Variants of a minibinder against a family 28 glycosyl transferase domain

The target was a glycosyl transferase family 28 C-terminal domain-containing protein from Eubacteriales.

Target sequence: MIFVTLGTQKFQMNRLVQAVDRLAAQCKESFYIQTGNSSYRPKHCEYMKFLNSEEYLQKITECSVLITHAGVGSIVSGLQADKPVIVVPRLAKYREHVDDHQRDIAEAFAQKHCVRCCMDLENLEEDIQRAKKEVFEPLDEKGGNVENIILDFMNMFSEP

Starting binder sequence: SGYLLKEFFDIAEDFISDWKMSGNKKELKRNLKKAFKKYKKKMGPWRRKLLDLIEKEYNDKLN

A model of the two together, with the target as the first chain:
């Protein structure tokens, strides 16, 4: 089962939900989508808008791959569970967020080889197959890559 | 648990997003201060140390 999470942001990200639903219709792979505030209703996969802590941790444990928006919390949860993580950043041009800060988060994790970044959803099926076989760098809990990426995210507090 | 850390980052991202939309820096500072206090009390040593480091960088960058 592939677990897909869009987080809890108030913005739509139907682009990802629709791409996953098309794959679910075309292949034998099982998907579960936490859709959040996105309005598109999947036709070919199970979904819920929001999961409580037990439900979320159950889906992380069960999954073979996590596909997530580029929220730091969602990324870290997948890495701490030693799961392959594919990151699809929310982009302002699609009105998925107020700016492109999730792109910076996704690039930072990908530069450290902790995740696979999917910038083009036409490649999502290929990215899934590659992520299953790829060897990712582990999350260093002693102040390594995660700490630096979190601090860079927090640097976005500067005034515009 | 790992869920508390995720929950903290989700909430912090929401506060930052609201500030970028409203420009209300005073509300951002107040909300983040409350979140750091609330979540550090609930976390074990490793996650608390991580939040301490983030809070230090946040304070250094804002002052």
């Amino acid at each position: 089962m592939i677990f897909v999470t869009l987080g809890t942001q108030k913005f739509q990200m139907n682009r990802l939900v629709q791409a996953v639903d098309r794959l679910a219709a075309q292949c034998k792979e099982s998907f579960y989508i936490q859709t959040g505030n996105s309005s598109y209703r999947p036709k070919h996969c199970e979904y819920m808008k929001f999961l409580n802590s037990e439900e979320y941790l159950q889906k992380i444990t069960e999954c073979s791959v996590l596909i997530t928006h580029a929220g730091v919390g969602s990324i870290v949860s997948g890495l701490q569970a030693d799961k392959p993580v594919i990151v699809v950043p929310r982009l302002a041009k699609y009105r998925e967020h107020v700016d492109d800060h999730q792109r910076d988060i996704a690039e930072a994790f990908a530069q450290k080889h902790c995740v696979r970044c999917c910038m083009d959803l036409e490649n999502l099926e290929e990215d899934i197959q590659r992520a299953k076989k790829e060897v990712f760098e582990p999350l260093d809990e002693k102040g390594g890559n995660v700490e630096n990426i979190i601090l860079d995210f927090m640097n976005m507090f500067s005034e515009p | 648990s790992g869920y508390l850390l995720k929950e903290f980052f989700d909430i912090a991202e929401d506060f930052i997003s609201d500030w970028k939309m409203s420009g209300n820096k005073k509300e951002l500072k107040r909300n983040l201060k409350k979140a750091f206090k609330k979540y550090k009390k609930k976390m074990g040593p490793w996650r608390r140390k991580l939040l301490d480091l983030i809070e230090k960088e946040y304070n250094d960058k804002l002052n």

All structures and binding effects described here were predicted by computation, and none was measured in an experiment.

The first variant changed Asp18 to Gln and Met21 to Val in the binder's first helix. Asp18 had formed a salt bridge with target Lys10, and Met21 had rested against target Val98. Predicted binding was weaker than for the starting design, which remained the current lead. The variant could not be placed reliably on the target. Losing the charge pair, shortening the nonpolar side chain, or both may have been responsible.

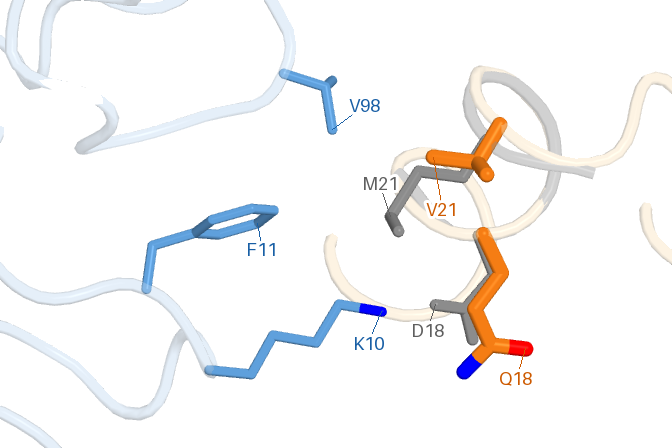
Asp18 to Gln and Met21 to Val, overlaid on the earlier pose, with old side chains in gray, new ones in orange, and target Lys10, Phe11 and Val98 in blue. Only one of the repeated predictions is pictured each time, with dashes for its possible hydrogen bonds; only those that persist from model to model count as bonds in the text.

Near the start of the same helix, binder Tyr3, which lay against target Ser53 and Tyr56, was changed to His. This variant underperformed in silico. Its binding geometry was uncertain, but the smaller, more polar imidazole probably covered that target helix less well than the tyrosine ring.

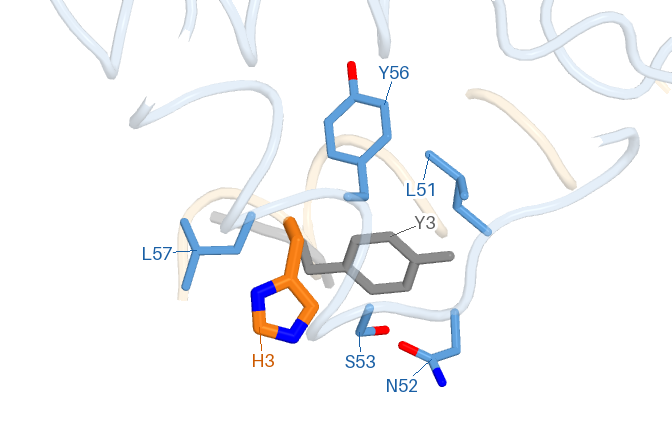
Tyr3 to His, beside target Ser53, Tyr56 and Leu57.

In the binder's third helix, Glu57 to Leu replaced an acidic side chain that touched target Leu151. Predicted affinity was essentially unchanged, and the edit was not kept. Leucine reached target Met154 as well as Leu151, and binder Leu53 also met Leu151. The added nonpolar contact brought no evident benefit.

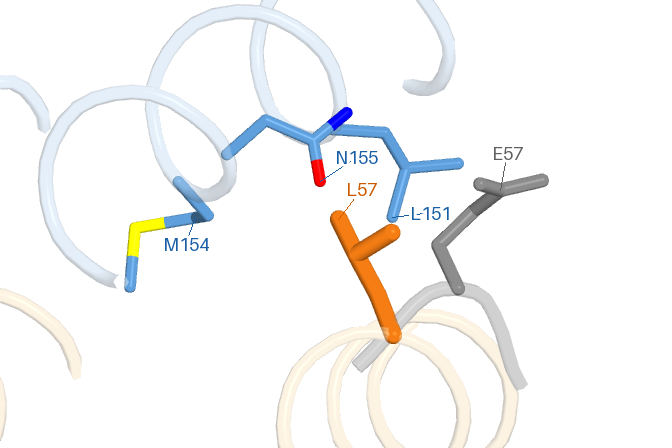
Glu57 to Leu, with target Leu151, Met154 and Asn155.

Trp46 to Ala removed a large third-helix side chain that had leaned on target Glu141 and hydrogen-bonded to its backbone. Predicted affinity rose, and the variant became the current lead. Alanine made no persistent contact with the target, so the contacts did not explain the gain. Possibly the bulky indole had hindered the seating of the rest of the helix.

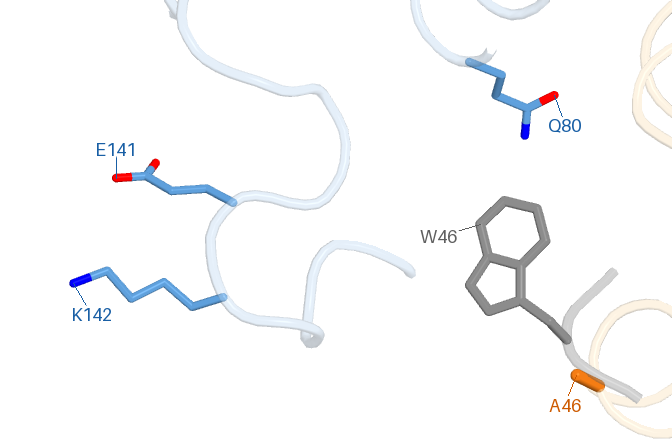
Trp46 to Ala, near target Gln80, Glu141 and Lys142.

With Ala46 in place, the next variant combined Pro45 to Glu and Tyr58 to Ala in the third helix. Binder Pro45 had no lasting target contact, whereas Tyr58 sat against target Phe157. The predicted effect was strongly negative, and no dependable bound arrangement emerged. Stripping the cover from Phe157 was the likelier cause, although the edits were not tested apart.

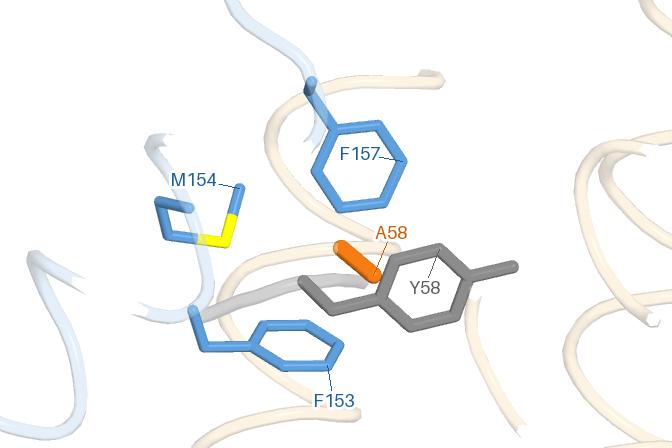
Tyr58 to Ala, overlaid on the earlier pose, with target Phe153, Met154 and Phe157.

Gly2 to Ser was paired with Lys20 to Phe in the first helix. Binder Gly2 only grazed target Gln80. Lys20 lay along target Val98, Asp99 and Phe157, formed a salt bridge with Asp99, and hydrogen-bonded to the backbone of Met156 and Ser158. Predicted affinity fell sharply. The complex was poorly defined, plausibly because phenylalanine could supply neither the charge nor the hydrogen bonds of lysine, though Ser2 may have contributed.

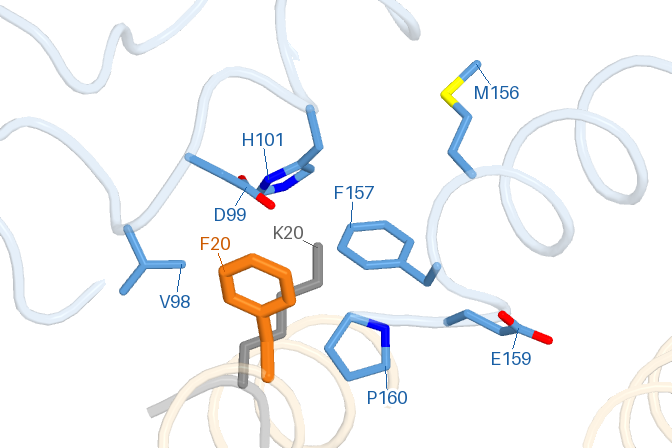
Lys20 to Phe, among target Val98, Asp99, Met156 and Phe157.

Another first-helix variant carried Tyr3 to Trp and Ser17 to Asn. In the current lead, Tyr3 contacted target Ser53, Tyr56 and Leu57, while Ser17 brushed target Gln9, His97 and Val98. Predicted binding was much weaker, and the binder's position was unresolved. Both replacements were larger than the originals, so crowding at either site was possible.

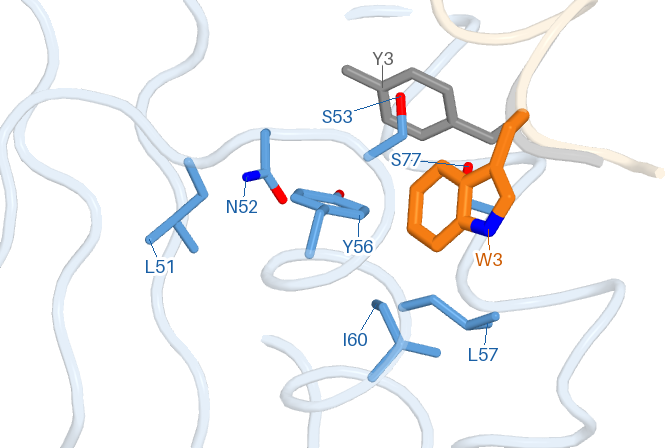
Tyr3 to Trp, with target Ser53, Tyr56, Leu57 and Ile60.

Tyr3 to His was then tried alone on the Ala46 background, again replacing the ring that met target Ser53, Tyr56 and Leu57. The predicted effect was negative. Histidine retained only the contact with Ser53, which supported the inference that tyrosine was useful for reaching the aromatic and aliphatic side chains nearby.

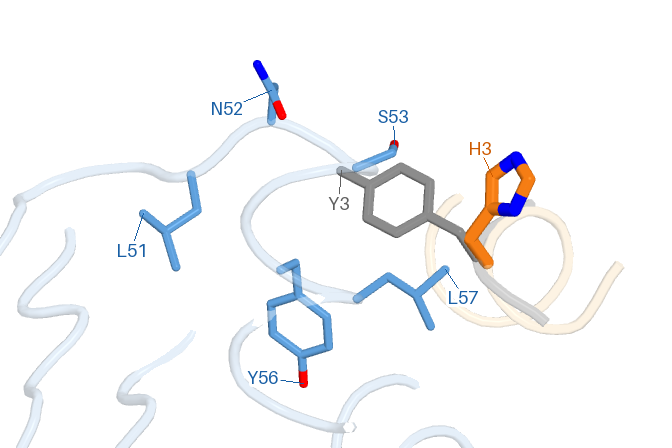
Tyr3 to His, with target Leu51, Asn52, Ser53, Tyr56 and Leu57.

Glu57 to Leu was also repeated on this background, where the binder's glutamate touched target Ile150 and Met154. Predicted affinity held about level, and the current lead stood. Leucine kept the same partners, while binder Lys61 gained contact with target Phe157. The methylene groups of glutamate perhaps already provided what packing this site needed.

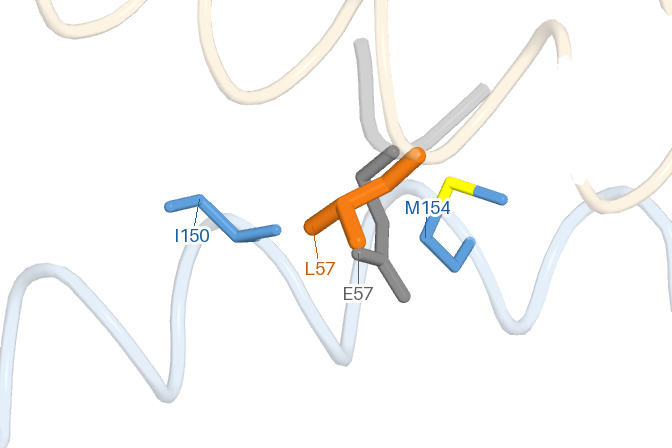
Glu57 to Leu, against target Ile150 and Met154.

Lys6 to Val shortened a first-helix side chain that had stretched across target Tyr56, Gly73 and Ser77. The variant outperformed the current lead in silico and replaced it. Valine sat against target Ser74, binder Asp10 gained hydrogen bonds to target Thr8, and binder Tyr3 shifted from target Leu57 to Leu51. The benefit may have come from this resettling of the helix, despite the loss of a hydrogen bond between binder Asp14 and target Gln9.

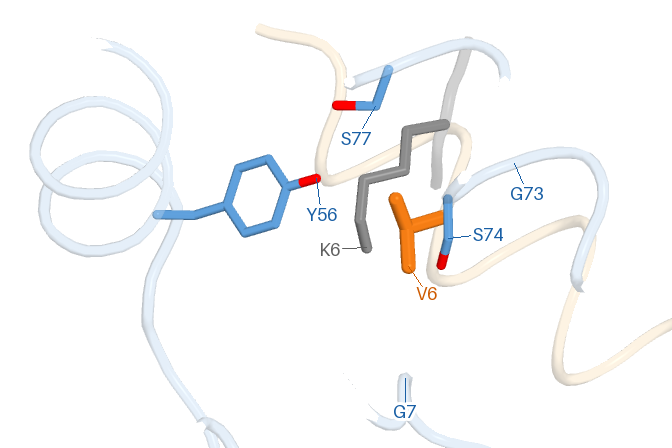
Lys6 to Val, near target Tyr56, Gly73, Ser74 and Ser77.

On the design carrying Val6 and Ala46, Tyr3 to Arg was combined with Asp18 to Gln. Tyr3 had contacted target Leu51 and Tyr56 and hydrogen-bonded to the Leu51 backbone, and Asp18 had paired with target Lys10. Predicted affinity fell steeply. Arginine preserved the backbone bond and the Tyr56 contact, but Gln18 found no steady partner, and binder Asp14 also lost its hold on target Lys10. This suggested that the charge pair helped secure that target loop, although losing the aromatic ring could also have mattered.

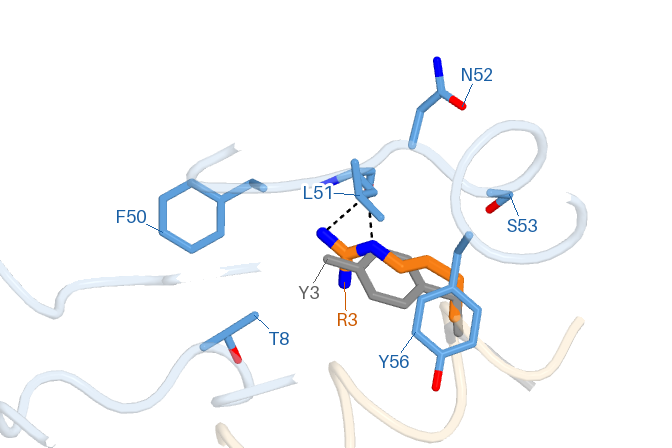
Tyr3 to Arg, beside target Leu51, Asn52, Ser53 and Tyr56.

Ser17 to Thr added a methyl group to a binder residue that now lay against target Phe11 and Val98. Predicted binding was weaker, and the variant was set aside. Threonine touched target His97 and Val98 but not Phe11. With Val6 present, the helix may have sat in a way that accommodated the branched side chain poorly.

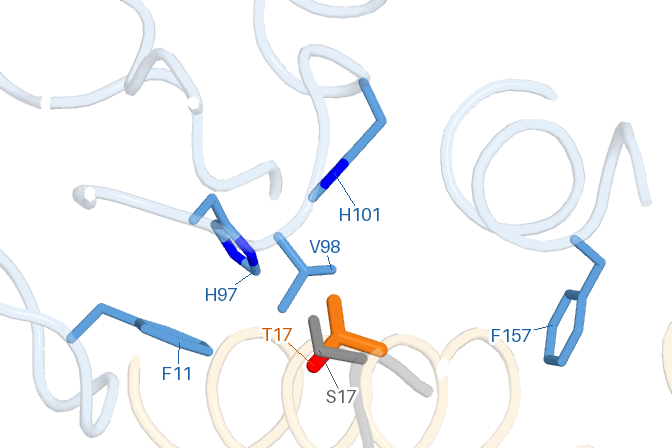
Ser17 to Thr, with target Phe11, His97 and Val98.

Asp10 to Glu lengthened a first-helix side chain that hydrogen-bonded to target Thr8 and Gln9. The variant underperformed in silico. Glutamate kept those partners and added bonds to target His69 and Ser74, but binder Glu13 and Asp14 lost interactions with target Gln9, and binder Tyr3 lost its packing against target Leu51. The extra hydrogen bonds apparently did not repay the disturbance around them.

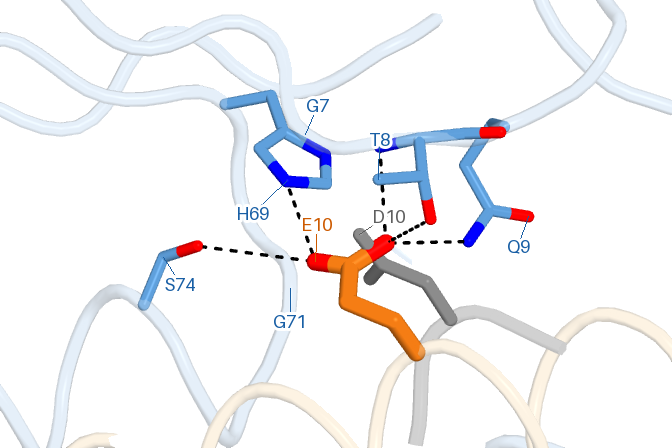
Asp10 to Glu, among target Thr8, Gln9, His69 and Ser74.

The next variant joined Val6 to Lys with Ser17 to Thr. Val6 had touched target Ser74, and Ser17 had touched target Phe11 and Val98. The predicted effect was positive, giving a new current lead with Lys6, Thr17 and Ala46. Lysine again spanned target Tyr56, Gly73 and Ser77, and threonine met both Phe11 and His97 of the target. Binder Leu5 and Phe8 also reached target Val76 and Phe153, respectively. Since Lys6 had ranked below valine alongside Ser17, and Thr17 below serine alongside Val6, the positions appeared to be coupled, perhaps through the placement of their shared helix.

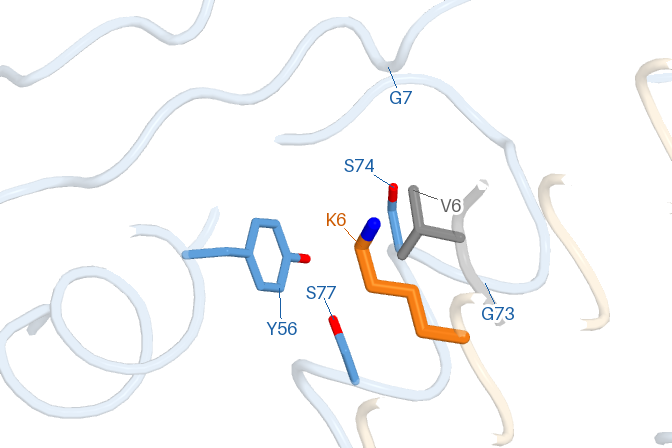
Val6 to Lys, near target Tyr56, Gly73, Ser74 and Ser77.

Lys20 to Gly and Ile54 to Pro altered the first and third helices together. Lys20 had formed its salt bridge with target Asp99 and bonded to the backbone of target Met156, while Ile54 nestled against target Ile150 and Phe153. Predicted binding was far weaker, with no trustworthy placement of the binder. Besides removing these side chains, either edit could have destabilized a helix, glycine through its flexibility and proline through its missing backbone hydrogen bond donor.

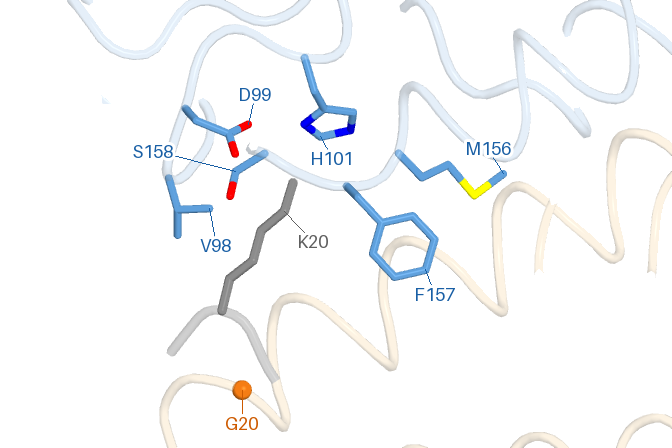
Lys20 to Gly, overlaid on the earlier pose, with target Val98, Asp99, Met156 and Phe157.

Arg47 to Glu and Leu53 to Lys changed charges on the third helix. Arg47 had formed a salt bridge with target Glu141, and Leu53 had made only glancing contact with target Val146 and Ile150. The predicted effect was roughly neutral, and neither edit was carried forward. Neither new side chain engaged the target consistently, which suggested that this salt bridge contributed little.

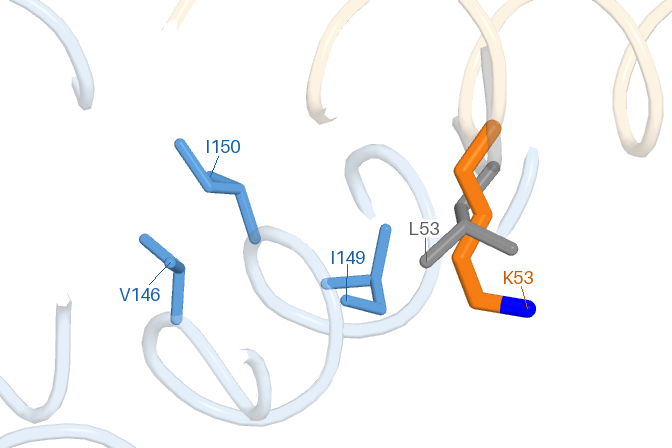
Leu53 to Lys, with target Val146, Ile149 and Ile150.

Trp19 to Gln, in the first helix, came with Leu28 to Pro, in the second. Trp19 had rested on target Phe157, which Leu28 only just reached. The variant underperformed by a wide margin in silico. Both positions lost contact with the target and the binder shifted, its Phe8 leaving target Phe153 and its Phe9 and Glu13 leaving target Met156. Lost aromatic packing, a helix distorted by proline, or both could have accounted for this.

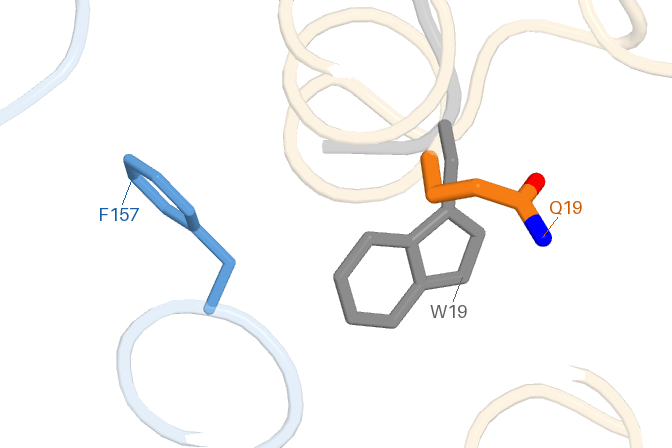
Trp19 to Gln, beside target Phe157.

Ala46 to Arg was combined with Tyr58 to Ile in the third helix. Ala46 had no regular target partner, and Tyr58 contacted target Phe157. Predicted affinity rose, and both edits were kept. Isoleucine fitted against target Met154 as well as Phe157, whereas arginine only skimmed target Glu141. Binder Glu13 and Ile16 gained contact with target Phe153, and Glu13 bonded to the backbone of target Val72, though some other first-helix contacts were lost. A compact hydrophobe at position 58 may have let the helices settle better, but its effect was not separated from that of Arg46.

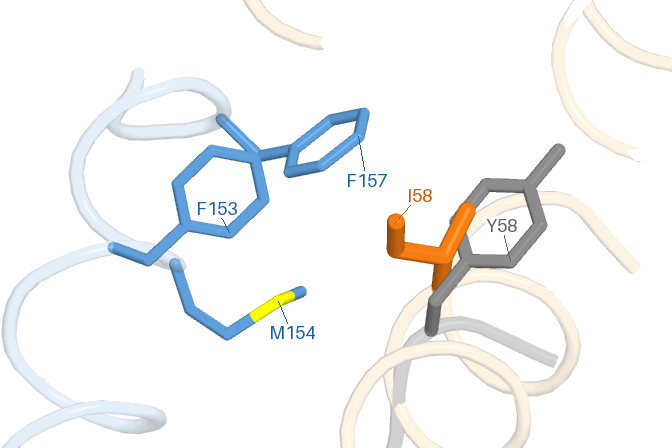
Tyr58 to Ile, against target Phe153, Met154 and Phe157.

This last variant was the best overall. It differed from the start by Ser17 to Thr, Trp46 to Arg and Tyr58 to Ile. Its predicted binding was much stronger than that of the starting design, and its interface was modelled with confidence.

Final binder sequence: SGYLLKEFFDIAEDFITDWKMSGNKKELKRNLKKAFKKYKKKMGPRRRKLLDLIEKEINDKLN

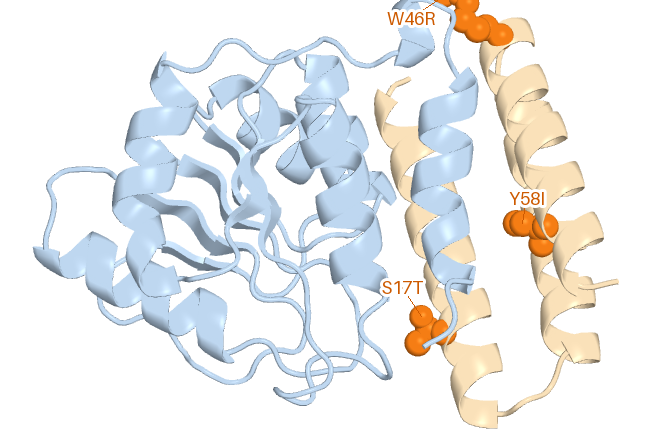
The whole final complex, with the target in pale blue, the binder in pale orange, and side chains that differ from the start as orange spheres.

Taken together, the predictions favored a binder that covered the target's nonpolar helical surface at Ile150, Phe153, Met154 and Phe157 with hydrophobic side chains. Binder Phe9, Ile16, Trp19, Leu50, Ile54 and Ile58 did much of this work. Position 58 appeared to need nonpolar bulk but no aromatic ring, whereas position 3, facing target Tyr56, favored tyrosine over histidine, and variants carrying tryptophan or arginine there also ranked lower.

At the target's loops, the predictions favored matched charges and side chains of suitable length: binder Asp18 opposite target Lys10, binder Lys20 opposite target Asp99, and aspartate over glutamate at binder position 10. The evidence for both salt bridges came only from paired edits. Binder Thr17 was favored with Lys6 but not with Val6. Binder positions 47, 53 and 57 tolerated the replacements tried. The changes to avoid, by these predictions, were tryptophan at position 46 and combinations that removed the charge pairs at the loops, uncovered target Phe157, or introduced proline within a binder helix.